# Fitting a minibinder to a sheet edge of thymidylate synthase

The binder covers a surface of Nonlabens thymidylate synthase made of an exposed β-strand edge, the largely hydrophobic sheet face beside it, and parts of neighboring helices.

Target sequence: MLSITYYDLSYVELFVFPKYMIAQVKNGTILEPENNDELNKIAQRHFAGKNFVYISNRVFEYNVSPMTYIETSKISNLKGMVIVTNTEIGKKTAIFESKFYSKDFMVVSTVEDAINWAVHLLEKFE

Starting 66-residue minibinder: DENEEVIIKEIPASEGLKSDNELTITIDVETDGSGKKTFIVFVPKGKKISDRTLNFLISLAKFLAQ

Here is the predicted structure of the unmutated complex.
Amino acid sequence: MLSITYYDLSYVELFVFPKYMIAQVKNGTILEPENNDELNKIAQRHFAGKNFVYISNRVFEYNVSPMTYIETSKISNLKGMVIVTNTEIGKKTAIFESKFYSKDFMVVSTVEDAINWAVHLLEKFE
Amino acid sequence: DENEEVIIKEIPASEGLKSDNELTITIDVETDGSGKKTFIVFVPKGKKISDRTLNFLISLAKFLAQ
């Protein structure tokens, strides 16, 4: 039995799994550090004291400020981030964004690959 | 369709969790090699999951059931 918690926020849909969360940011959103505060509260509710991975499934176009990534790097039990994008432009954009995140960062083309990478990454901290 | 049977049920917020303001959706996936796996989705009361979002969850449930 596996529990998934769904959140429908004004700027993002969140799917919280036991060891990772999948975010689908809504079209035209600019993710700012203030958005991180709400996401961090949700992550603390579900992952307090447990290692997890954040997966961004980029089904729409949106922007993330560099400061948002810098602040996200400071979350100790967040062990890595994965960006899911299937376009060359999306891949290049995510690689550029990775320069602002100081922990493990991966860009993949499917959600299935993101989940596999997240699970394998977390095994390193067990 | 493929040897996978998926059964979906909507259940009022489960006892012992947050208040009665959450709806639950149960996704049961039955596969030849894995037997039956159950996924429980907690949905905030007053929210509905769109068909697109439900299909996404079903697809992930099928993947995770392997």

At the start, the binder's third strand pairs with the target's edge through backbone hydrogen bonds, while its helix lies across the sheet. All structures and binding effects here are computed by a model, not measured. Each variant is made from and compared with the working design, the best so far. Replacements always refer to the binder.

## I40A and R52L

With I40A and R52L, predicted affinity decreases sharply. I40, in the third strand, touches target M1 and pairs with target L2 and I4, while helix residue R52 forms a salt bridge with target E13. Losing side-chain bulk or charge could matter, but the model cannot place this variant reliably, and the two effects cannot be separated.

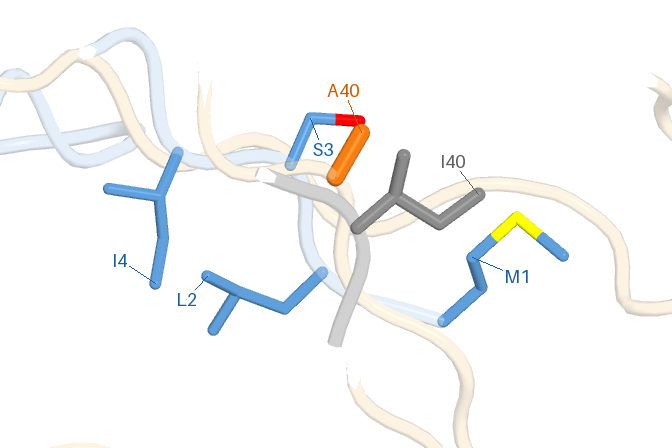
I40A near target M1, L2, S3 and I4, overlaid on the earlier pose, with the old side chain gray, the new one orange and target residues blue. Each close-up shows one of several predicted models, with close polar atoms joined by dashes; the text counts only contacts that most of the models share.

## F56L and L64A

Combining F56L and L64A is predicted to impair binding severely. From the helix, F56 rests against target F15 and Q24, and L64 against target F17. Both replacements shrink hydrophobic side chains and may leave the sheet poorly covered, though no dependable pose emerges to confirm this.

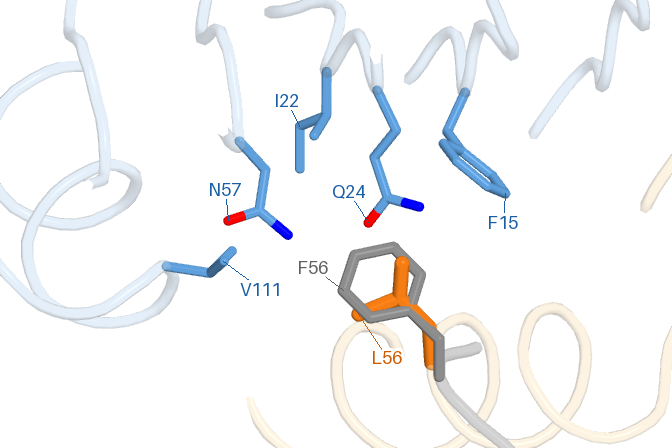
F56L with target F15, I22, Q24, N57 and V111.

## T53P and L60I

The variant carrying T53P and L60I ranks higher and becomes the working design. Proline, often tolerated near the start of a helix, keeps threonine's contacts with target Y6 and F15 but gives up its hydrogen bond to target E13. Farther along the helix, I60 retains target F17 and V111 and also reaches I115.

The binder shifts too: its third strand loses backbone bonds to target L2, and first-strand V6 pairs with target Y6. A better hydrophobic fit is plausible, but neither replacement can be credited alone.

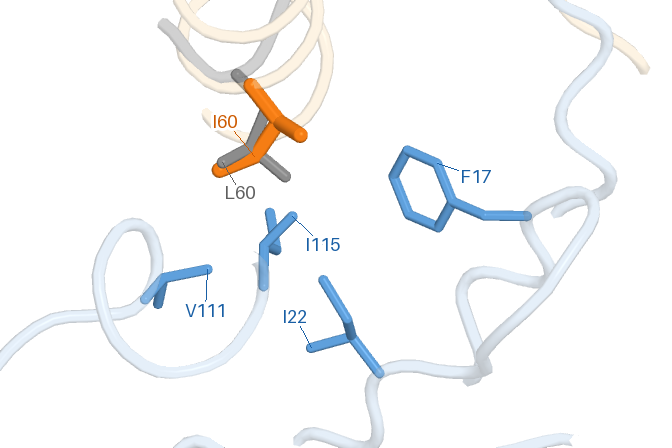
L60I with target F17, I22, V111 and I115.

## F63L and L64G

Predicted affinity is about the same with F63L and L64G, which are not kept. Near the helix end, position 63 holds target E112 but loses I115, and glycine gives up L64's contacts with target L2 and F17. The pose moves, bringing binder N21 and E22 to the target's edge, which may offset those losses.

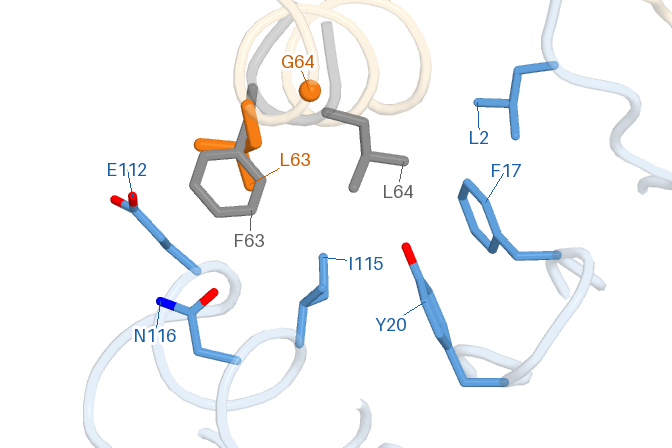
F63L and L64G with target L2, F17, Y20, E112, I115 and N116.

## E5V

E5V ranks level with the working design and is set aside. First-strand E5 lies against target T5 and Y7, whereas valine finds no lasting partner. The third strand returns to the target's edge, suggesting that the model finds these arrangements comparable.

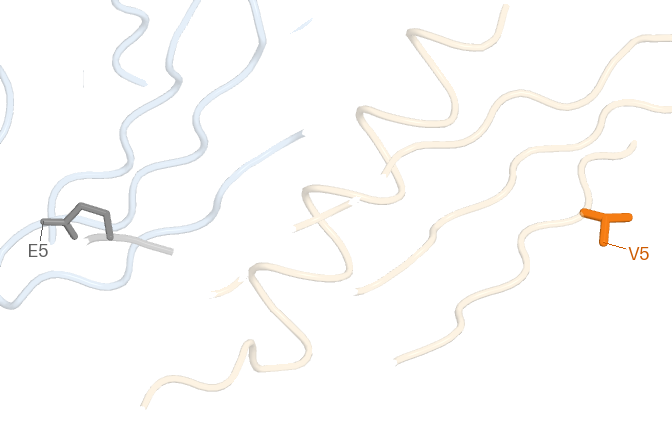
E5V, with the old binder overlaid on the new pose and no target residue near enough to draw.

## F56Y and F63V

Together, F56Y and F63V leave predicted affinity essentially unchanged, and neither is retained. Y56 keeps target F15 but trades packing against target I22 and V111 for a hydrogen bond to Q24. V63 holds target E112 and loses I115. The pose also shifts, pairing binder N21 with target D8.

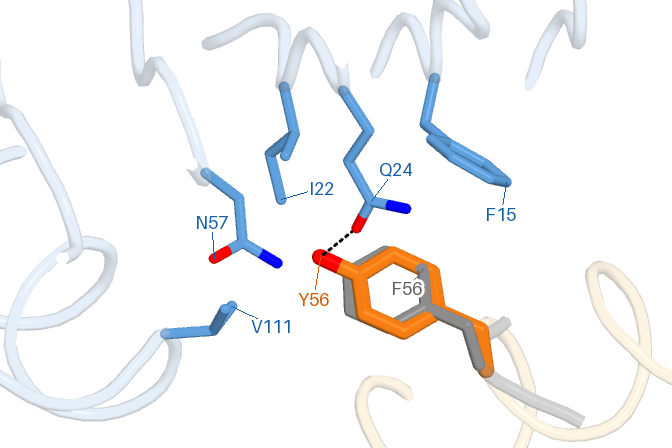
F56Y in the double variant, with target F15, I22, Q24, N57 and V111.

## F56Y

On its own, F56Y ranks lower. Tyrosine hydrogen-bonds to target Q24 and N57 but again loses target I22 and V111, so polar bonds appear to be a poor exchange for hydrophobic packing here. In the previous variant, F63V or the altered pose may mask that cost.

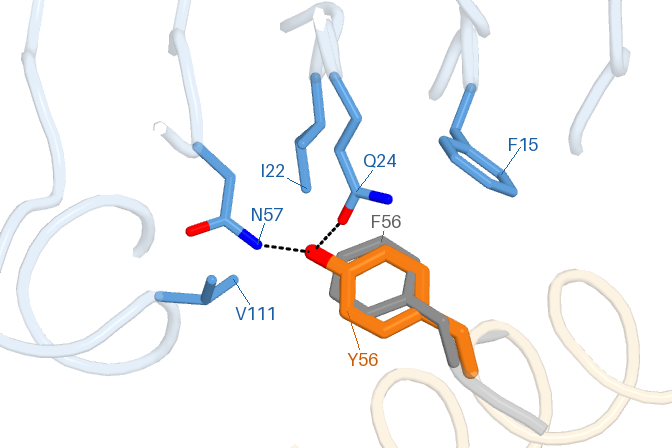
F56Y with target F15, I22, Q24, N57 and V111.

## I7S

I7S makes little difference to predicted binding and is not adopted. First-strand I7 only grazes target S3, I4 and T5, and serine still brushes the latter two, so there is probably little packing to lose.

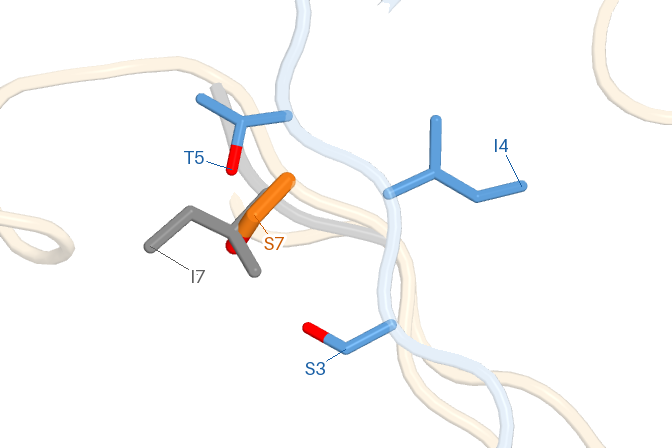
I7S with target S3, I4 and T5.

## I7L and E10L

By the model, the variant with I7L and E10L is less likely to bind. I7's contacts are marginal, but E10 touches target M1 and pairs with target L2. Neither leucine engages the target steadily, and binder V6 loses its backbone bond as the pose shifts. Disrupted first-strand pairing is a likely cause, although neither replacement is isolated.

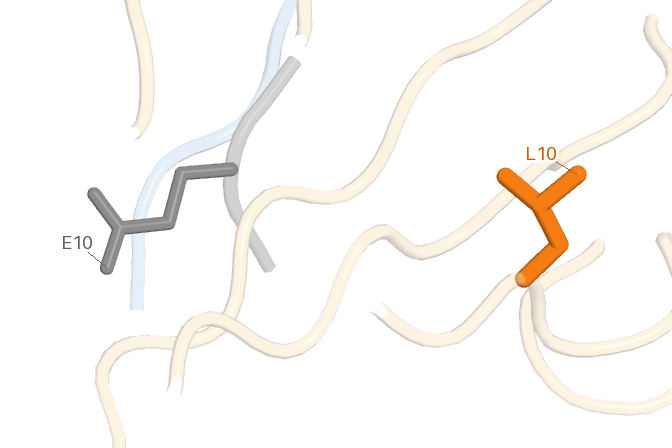
E10L, with the old binder overlaid on the new pose and no target residue within drawing range.

## I49F and F56V

Predicted affinity is far lower with I49F and F56V. Loop residue I49 normally meets target Y6, while F56 spans target F15, I22 and V111. A ring might crowd the first site and valine might underfill the second, but the variant's placement is too uncertain to tell.

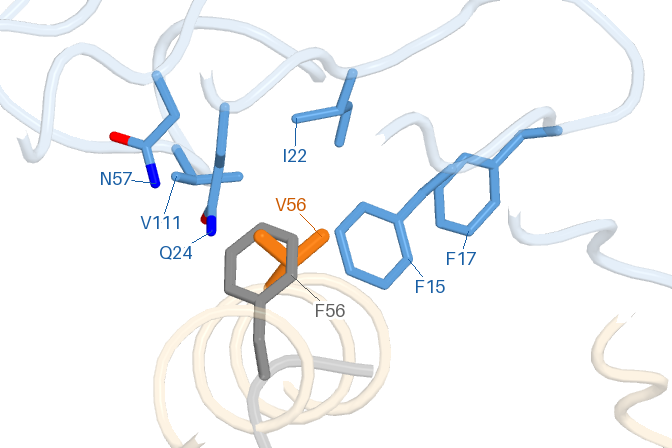
F56V with target F15, F17, I22, Q24, N57 and V111.

## D1N

With D1N, predicted affinity holds steady, and the working design stays as it is. The binder's terminal aspartate makes a hydrogen bond through its backbone to target R45, which asparagine does not maintain. Chain ends are often mobile, so this bond may contribute little.

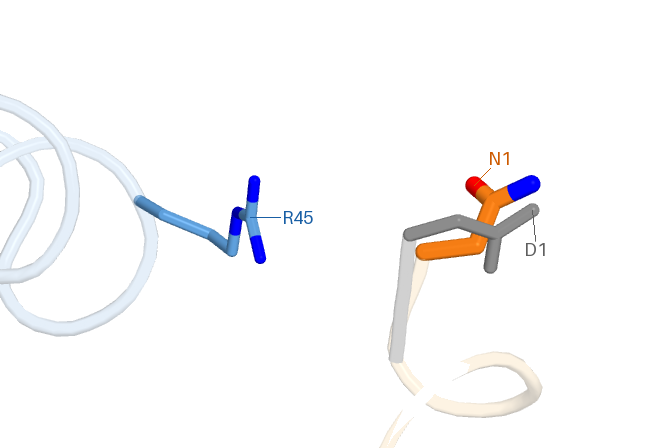
D1N with target R45.

## I60V

I60V ranks about the same and is not carried forward. The shorter side chain keeps target F17 but loses V111 and I115. Meanwhile, binder R52 gains contact with target F60, and binder F56 with target Q24, possibly compensating.

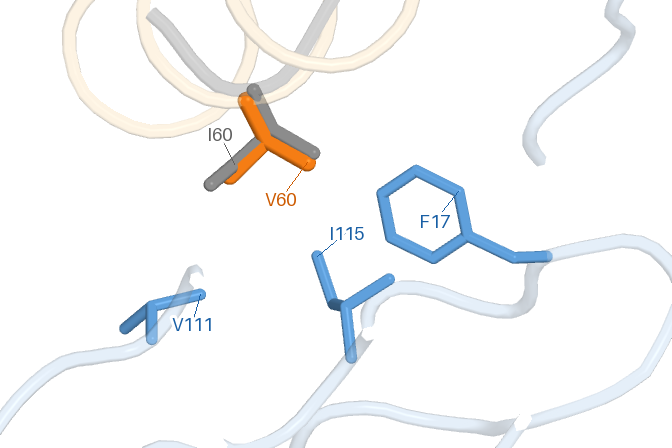
I60V with target F17, V111 and I115.

## L57I

L57I is predicted to improve binding and joins the working design. Both isomers reach from the helix to target I4 and F15; elsewhere, binder E10 gains a hydrogen bond to the backbone of target L2. Isoleucine's branching may fit the sheet better, though the unchanged local contacts do not explain the gain.

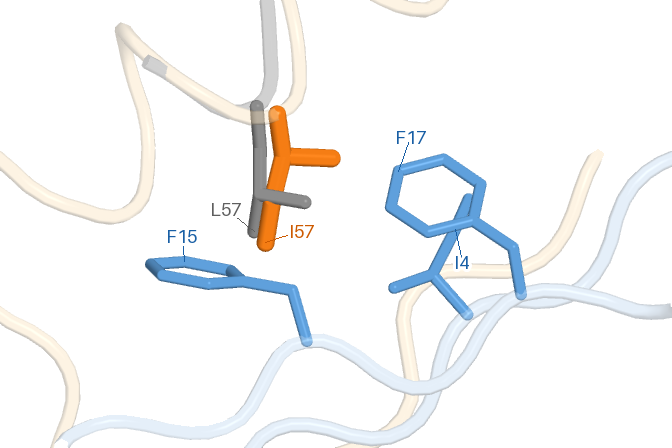
L57I with target I4, F15 and F17.

## K47A

Predicted affinity increases with K47A, which is carried forward. Neither lysine nor alanine at this loop position has a stable target contact, so the effect appears indirect. The second strand takes over the target's edge from the first: binder N21, just before it, pairs with target D8, and binder E22 packs against and hydrogen-bonds to target Y7. The contacts do not reveal why alanine favors this arrangement.

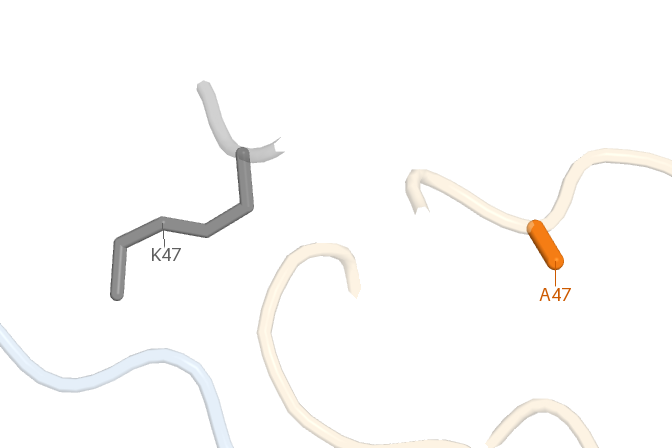
K47A, with the old binder overlaid on the new pose and no target residue close enough to show.

## T26P

T26P ranks far lower. Second-strand T26 touches target M1, and proline loses that contact. Binder N21 and E22 also release target D8 and Y7 as binder N3 and E4 move in. Proline lacks an amide hydrogen and restricts the backbone, so it probably distorts the pairing strand.

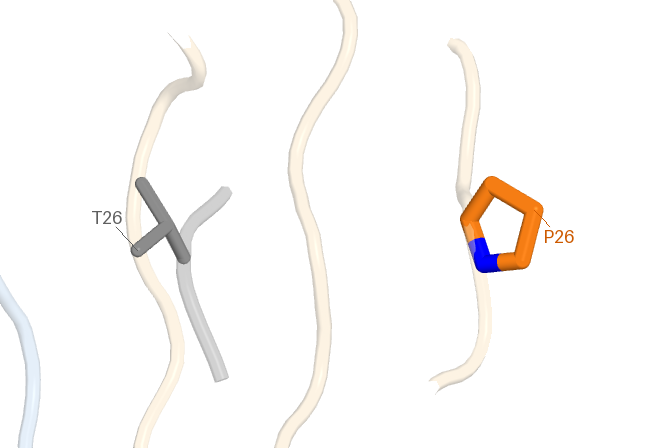
T26P, with the old binder overlaid on the new pose and no target residue near enough to appear.

## I25H and R52E

The replacements I25H and R52E are predicted to impair binding greatly. Second-strand I25 pairs with target I4, whereas histidine makes no sustained contact in the shifted pose. At position 52, the salt bridge to target E13 gives way to neighboring negative charges. Both lost pairing and repulsion could contribute.

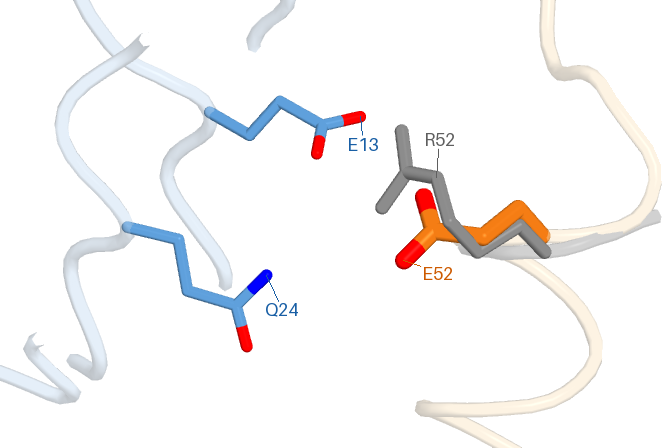
R52E with target E13 and Q24.

## What this target wants from a binder

The best design carries K47A, T53P, L57I and L60I. Its predicted affinity is far higher than that of the start, and its interface is modelled with confidence.

Final sequence: DENEEVIIKEIPASEGLKSDNELTITIDVETDGSGKKTFIVFVPKGAKISDRPLNFIISIAKFLAQ

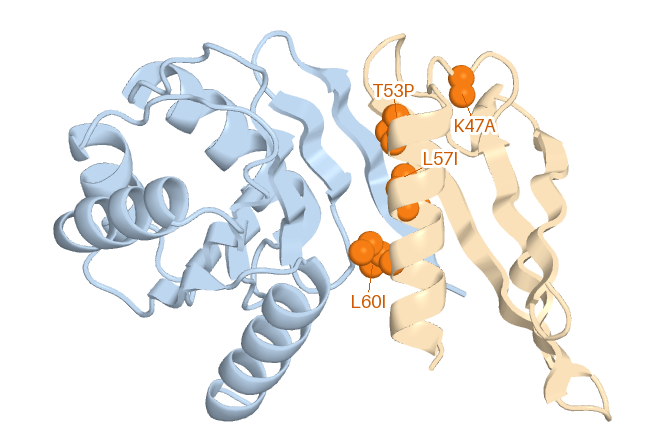
The final complex, with the target pale blue, the binder pale orange and side chains that differ from the start as orange spheres.

The predictions favor a regular strand along the target's edge. Here, binder N21, L23, I25 and I27 make backbone bonds with target D8, Y6, I4 and L2, respectively, and binder E22 adds a salt bridge to target R45. Which strand takes this role changes readily in the model, and even alanine at 47, off the interface, influences the pose.

Across the sheet, the predictions favor nonpolar binder side chains: I49 and P53 at target Y6, phenylalanine at 56 against target F15, I22 and V111, and isoleucine at 57 against target I4 and F15. Isoleucine or valine at 60 covers target F17, and a positive charge at 52 complements target E13. The helix end appears more tolerant.

The predictions argue against proline in the pairing strand and tyrosine alone at 56. Shrinking F56 and removing or reversing the charge of R52 also look unfavorable, although that evidence comes only from paired replacements.